The target is mkl, a putative ribonucleotide transport ATP-binding protein from Bacteria; the sequence shown may be one domain of it. Everything below, poses and outcomes alike, comes from a structure prediction model, and no one has measured binding.

Target sequence: MIEVRDLWKSFGTNQVLKGITLDVPKGNTYVVLGGSGSGKTVLMKHVIGLLKPDRGTVRVGEHEISTLTGRELNEARRMFGMVFQGAALFDSMNVFDNVAFPLREKRRGTRLAAAEVRKRVIDKLAVVDLGEEVLGRWPAELSGGMRKRVALARALVSDPQVVLYDEPTTGLDPITTNYVDEMIVHAKERLGITSMVISHDIASAFRVADRLAVLYDGHLAAEGTPAEVRQSKDPFVQRFLSTWFEKQ

The binder is a 68-residue miniprotein, and it serves as the first baseline. Each step tries a mutation on the current baseline, which changes only when a mutation is carried forward.

Starting binder: EDDDDDDDDDEDYGDLLWTLMMLAFFLGGEEARRLFRRDPGDLSRAELRAKVEKLEAAFERRLEEEER

The site on the target is part greasy, part charged. Its hydrophobic side chains include F11, I48, L50, L51, F80, M82, F84, F90 and F101. Around them lie basic residues, among them K45, R71, R77, R78, R104 and K106. The binder meets this surface with an acidic N-terminal stretch, whose D10 and D12 form salt bridges with the target's R71 and R78, and with helices rich in large hydrophobic residues. Binder helix 2, which carries W18, M21, M22, F25 and F26, covers most of the greasy area. Helix 4 reaches the target's L50, L51 and F11 through F59 and L63.

Problem: D6 sits in the binder's short first helix, within the acidic stretch. The mutation is D6N, which removes a negative charge but keeps a similar size. What does it do?

Solution: No predicted change, so the baseline stays. Neither D6 nor N6 holds a lasting contact with the target. Small differences appear elsewhere, with E11 now against the target's R71 and W18 against F80, but they bring no overall benefit. The charge at position 6 is probably too far from the target to matter much.

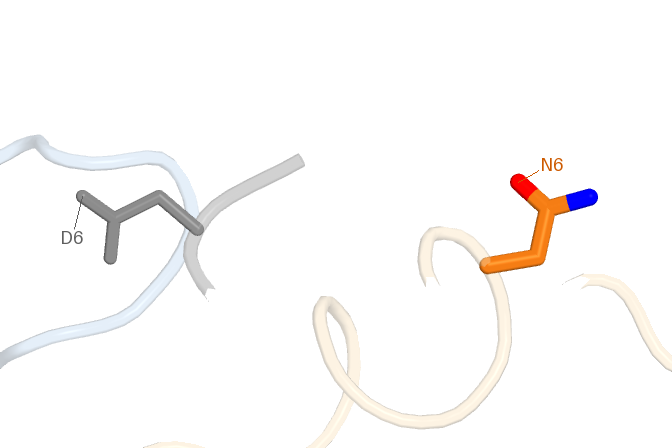
Close-up of D6N, with the old side chain in gray on the old binder laid onto the new pose, the new side chain in orange and the target in blue; no target residue is close enough to be drawn. Each close-up shows one of several predicted models, with close polar atoms joined by dashes; some don't hold up in repeat predictions, and the text doesn't count them.

Problem: F59 lies on helix 4. The mutation F59L swaps an aromatic ring for a smaller, still hydrophobic side chain. Does the binder suffer?

Solution: It performs about as well in silico as the baseline, which is kept. F59 rests against the target's K45, L50 and L51, whereas L59 has only a slight contact with K45. The lost contacts would suggest a penalty, and the model shows none; the contacts do not explain why.

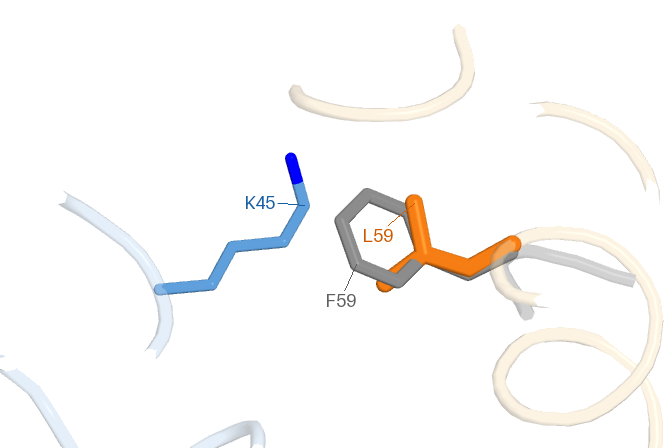
Close-up of F59L, with the old binder laid onto the new pose and the target's K45 drawn.

Problem: D2 is near the start of the chain, in helix 1. What follows from the mutation D2N, another loss of one negative charge?

Solution: Nothing noticeable: the prediction is level with the baseline, which does not change. Position 2 has no lasting contact with the target before or after, so a local effect on binding is not expected.

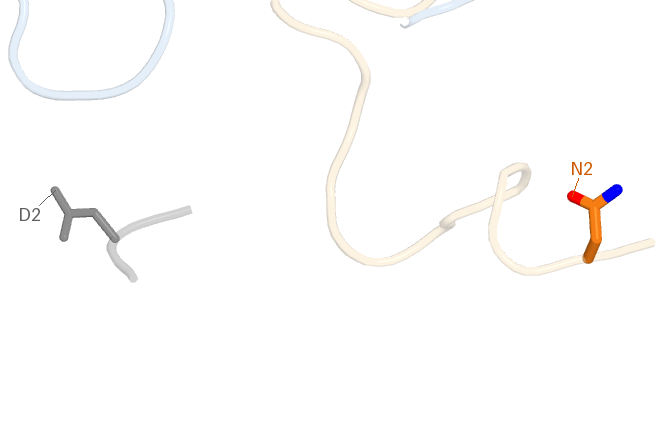
Close-up of D2N, with the old binder laid onto the new pose; no target residue is close enough to be drawn.

Problem: P40 is in the loop between helices 3 and 4. The mutation P40V replaces a rigid ring with a branched hydrophobic side chain. How does the design respond?

Solution: With a large predicted gain, and P40V joins the baseline. Position 40 itself touches less than before: P40 lies against the target's F90 and F101, V40 against F90 only. The whole pose shifts, however. L17 now meets F90, W18 meets I48, and the backbones of E66 and the target's G12 hydrogen-bond. In exchange, F26 leaves I48, and D39 gives up its contact with M93 and its backbone hydrogen bond to S92. The gain may come from this resettling rather than from valine's own contact, but the contacts cannot settle the point.

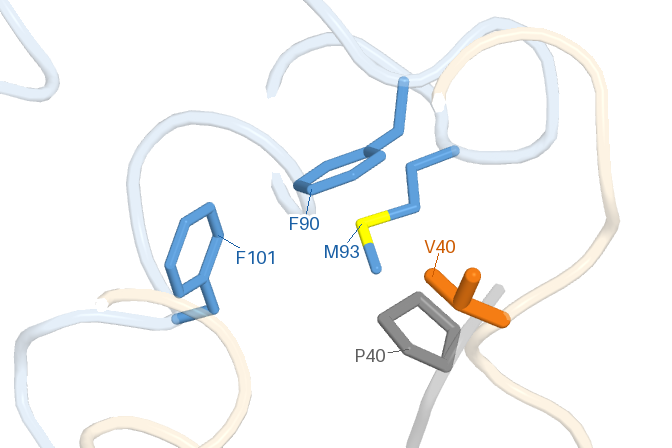
Close-up of P40V, with the target's F90, M93 and F101 drawn.

Problem: G14 is at the beginning of helix 2 and has no side chain. The mutation G14Y puts a large aromatic one there. Is the extra surface useful?

Solution: This one underperforms the baseline in silico and is not kept. Y14 does gain contact, lying against the target's F101 and R104, which G14 only grazes. D15 also forms a salt bridge with R107, F26 regains I48 and L63 reaches F11. Yet W18 loses I48, M21 loses R154 and F25 loses Q85. A likely reading is that the bulky ring disturbs its helix 2 neighbors, costing more than it adds.

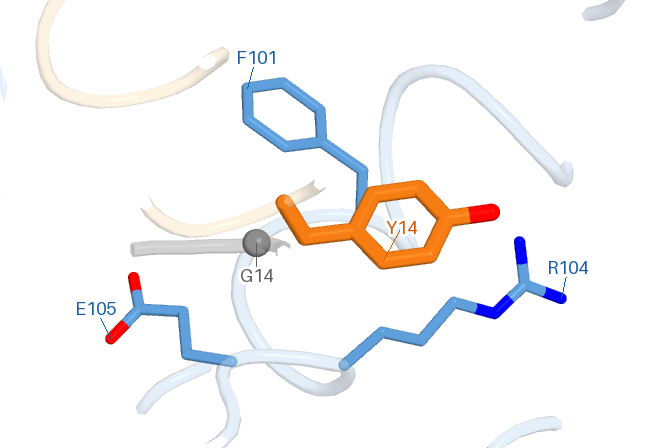
Close-up of G14Y, with the target's F101, R104 and E105 drawn.

Problem: E1 is the first residue of the chain. The mutation E1D shortens the side chain and keeps the negative charge. Does it register?

Solution: The two versions are predicted to bind about equally well, and the baseline stands. Neither residue keeps a contact with the target, and the charge is unchanged, so there is little here for the model to respond to.

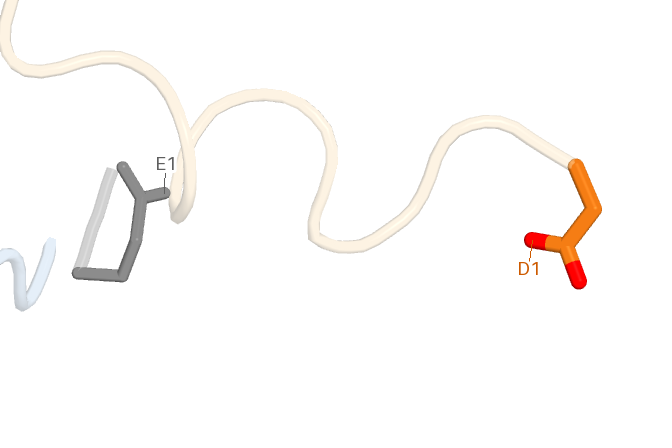
Close-up of E1D, with the old binder laid onto the new pose; no target residue is close enough to be drawn.

Problem: Position 59 on helix 4 comes up again. This time the mutation is F59G, which removes the side chain altogether. Is that tolerated as leucine was?

Solution: No; it is predicted to bind worse, and F59 remains. In the baseline F59 lies against the target's L50 and L51, while G59 has no lasting contact. Nearby, E66 loses both its contact with F11 and its backbone bond with G12, though E67 picks up F11. Taken with F59L, this suggests that the position needs some hydrophobic side chain, not strictly an aromatic one.

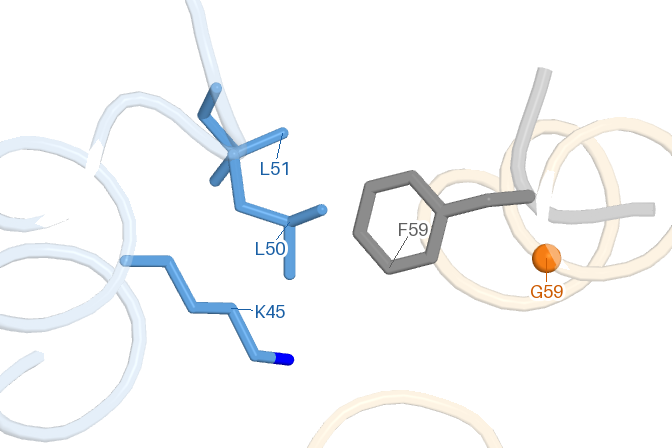
Close-up of F59G, with the target's K45, L50 and L51 drawn.

Problem: E66 is near the end of helix 4. The mutation E66M trades a negative charge for a flexible hydrophobic side chain. What is the effect?

Solution: A predicted gain, and E66M is carried forward alongside P40V. Both E66 and M66 rest on the target's F11. The backbone hydrogen bond between position 66 and G12 disappears, while the side chain of E67 now bonds to G12's backbone. An uncharged, greasy side chain probably suits the aromatic F11 better than a charged one.

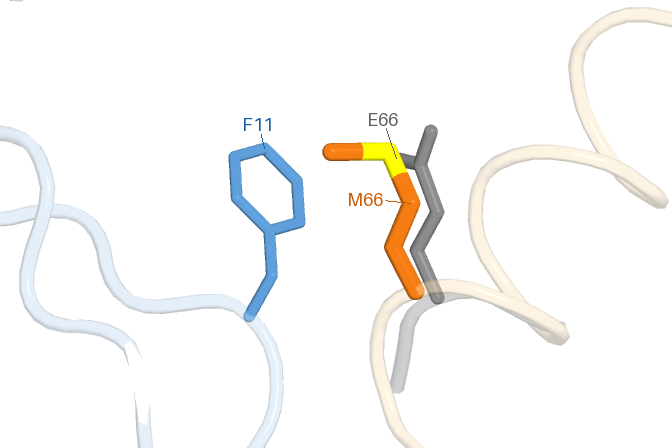
Close-up of E66M, with the target's F11 drawn.

Problem: D8 is in the loop after helix 1. The mutation D8S replaces its charge with a small polar group. Does the interface notice?

Solution: There is no predicted change overall, and the baseline is retained. Position 8 has no lasting contact in either version. Farther away, the backbone hydrogen bond to the target's S92 passes from R38 to G41, D39 moves off S92, and L17 meets M93. These shifts seem to balance out.

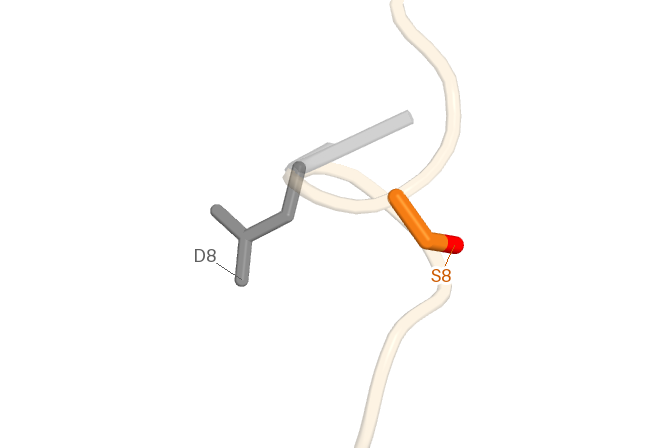
Close-up of D8S, with the old binder laid onto the new pose; no target residue is close enough to be drawn.

Problem: F26 is in the middle of the interface, on helix 2. The mutation F26L keeps the position hydrophobic but removes the ring. Is leucine enough?

Solution: Far from it: the predicted loss is large, and F26 stays. In the baseline F26 sits among the target's T41, M44, K45, L50 and M82. With L26 the model no longer places the binder with confidence, so its new contacts cannot be read. Leucine is probably too small to fill the space the ring occupies.

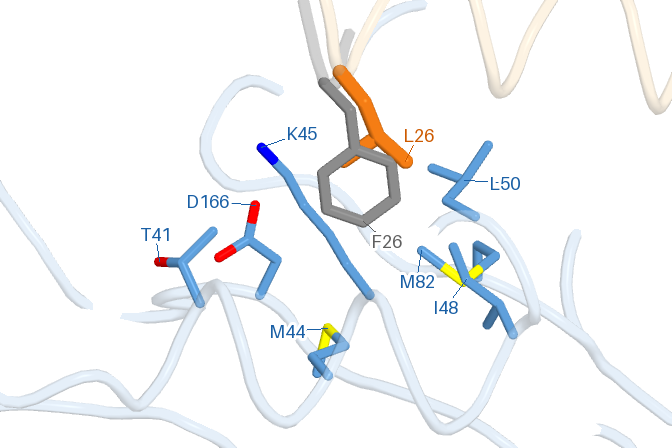
Close-up of F26L, with the target's T41, M44, K45, I48, L50, M82 and D166 drawn.

Problem: R38 is in the loop after helix 3. The mutation R38Y exchanges a positive charge for an aromatic ring. Does the loop gain a better grip?

Solution: It neither gains nor loses in the prediction, so the baseline is unchanged. R38 contributes a hydrogen bond from its backbone to the target's S92, and Y38 merely grazes that residue. Meanwhile a backbone bond forms between G14 and R104, which may offset the loss.

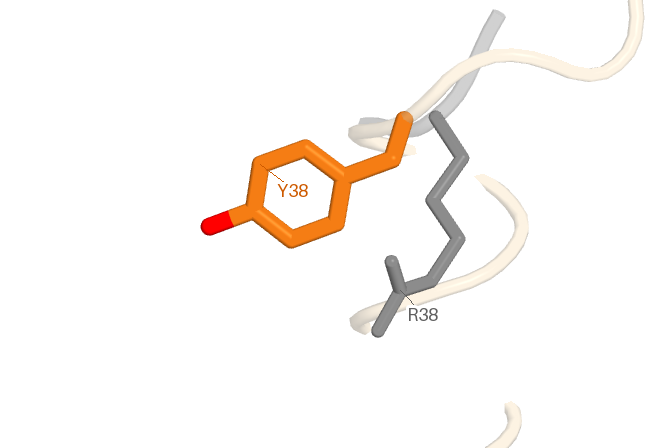
Close-up of R38Y; no target residue is close enough to be drawn.

Problem: Position 66 now holds methionine. The mutation M66F offers the target's F11 an aromatic partner instead. Is a ring better here?

Solution: The ring is predicted to bind worse, and M66 is kept. F66 still lies on F11 and restores the backbone bond with G12, but E67 loses its side-chain bond to G12's backbone. Hydrophobic character alone is therefore not enough at this position; the bulkier, stiffer ring may simply fit less well than methionine.

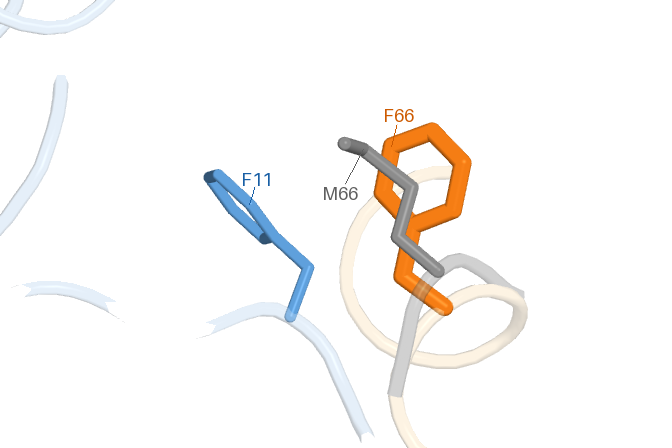
Close-up of M66F, with the target's F11 drawn.

Problem: D5 belongs to helix 1. The mutation D5A strips away its charge and most of its side chain. Is anything lost?

Solution: Nothing measurable in the model, which ranks the two about level; the baseline holds. D5 only brushes the target's G109, and A5 has no lasting contact. L17 gains M93, without visible benefit. So slight a contact probably contributes little.

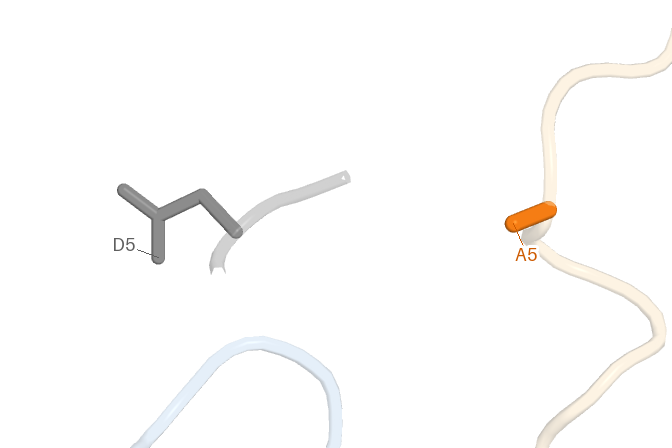
Close-up of D5A, with the old binder laid onto the new pose; no target residue is close enough to be drawn.

Problem: F25 is on helix 2, beside F26. The mutation F25Y keeps the ring and adds a hydroxyl group. Does that small polar addition matter?

Solution: It outperforms the baseline in silico and is carried forward. F25 lies against the target's F84, Q85 and D166. Y25 keeps F84 and D166, and its side chain also hydrogen-bonds to D166 and to the backbone of Q85. E11 gains a bond to N74 and G14 a backbone bond with R104, while M22 leaves I48 and F26 leaves M44. The likeliest reason is that the hydroxyl satisfies polar groups that phenylalanine cannot.

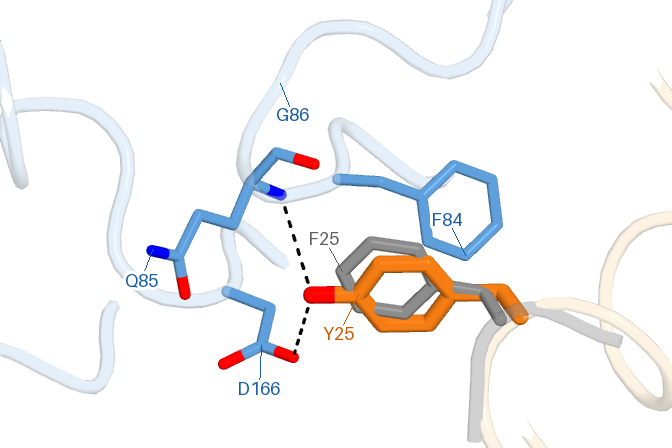
Close-up of F25Y, with the target's F84, Q85, G86 and D166 drawn.

Problem: Position 26 is tested once more. The mutation F26K brings in a long, positively charged side chain. Can length replace the ring?

Solution: It cannot, according to the model: the predicted loss is again large, and F26 remains. F26 touches the target's T41, K45, L50 and M82. K26 keeps only L50, plus a hydrogen bond from its backbone to K45. The pose shifts, and both the E11 bond to N74 and the D12 salt bridge with R78 vanish. As with leucine, the aromatic ring is missing, which probably leaves the greasy contact unfilled.

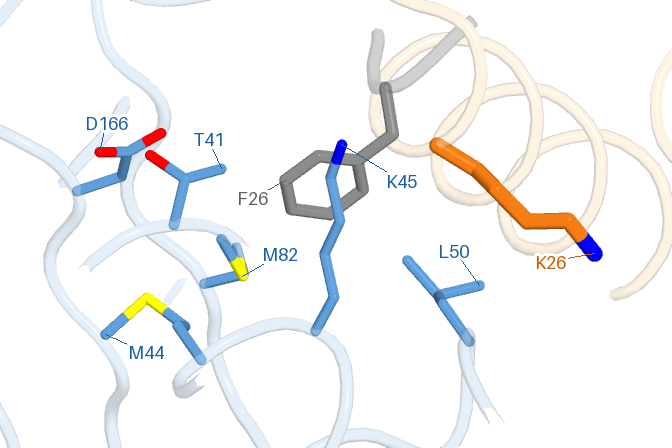
Close-up of F26K, with the target's T41, M44, K45, L50, M82 and D166 drawn.

The final baseline carries P40V, E66M and F25Y, and it is predicted to bind far better than the starting binder.

Final binder: EDDDDDDDDDEDYGDLLWTLMMLAYFLGGEEARRLFRRDVGDLSRAELRAKVEKLEAAFERRLEEMER

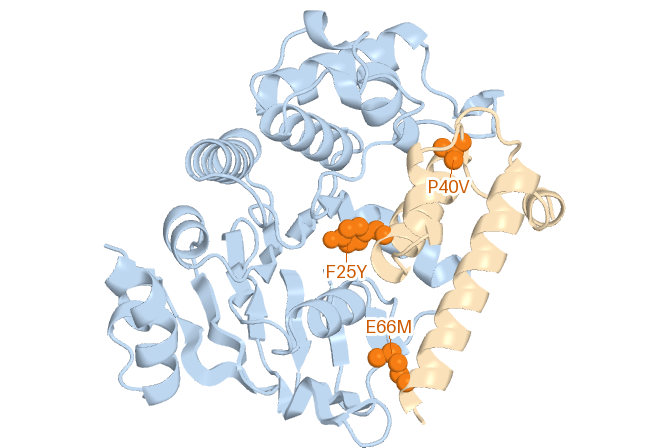
The whole final complex, with the target in pale blue, the binder in pale orange and the side chains that differ from the start shown as orange spheres.

What does this target want from a binder? The predictions favor a large aromatic at position 26, set among the target's T41, K45, L50 and M82; both leucine and lysine cost a great deal there. At 25 they favor an aromatic that can also hydrogen-bond, so tyrosine suits the mix of F84, Q85 and D166. At 59, facing L50 and L51, a hydrophobic side chain is preferred: leucine does about as well as phenylalanine, and glycine does worse. At 66, against F11, methionine is favored over both glutamate and phenylalanine. Valine at 40 is strongly favored over proline, though the accompanying shift in pose leaves the cause uncertain.

Acidic residues also seem to suit the basic side of the site, where D10 pairs with R71, and D12 and D15 with R78. None of these three is mutated here, so their importance is an inference from the modelled contacts. The acids at 1, 2, 5, 6 and 8 appear replaceable, at least one at a time by the residues tried.

The things to avoid are a small or charged side chain at 26, an empty position at 59 and a bulky ring at 14. That last case carries a general lesson: an added contact helps only if the neighboring contacts survive it.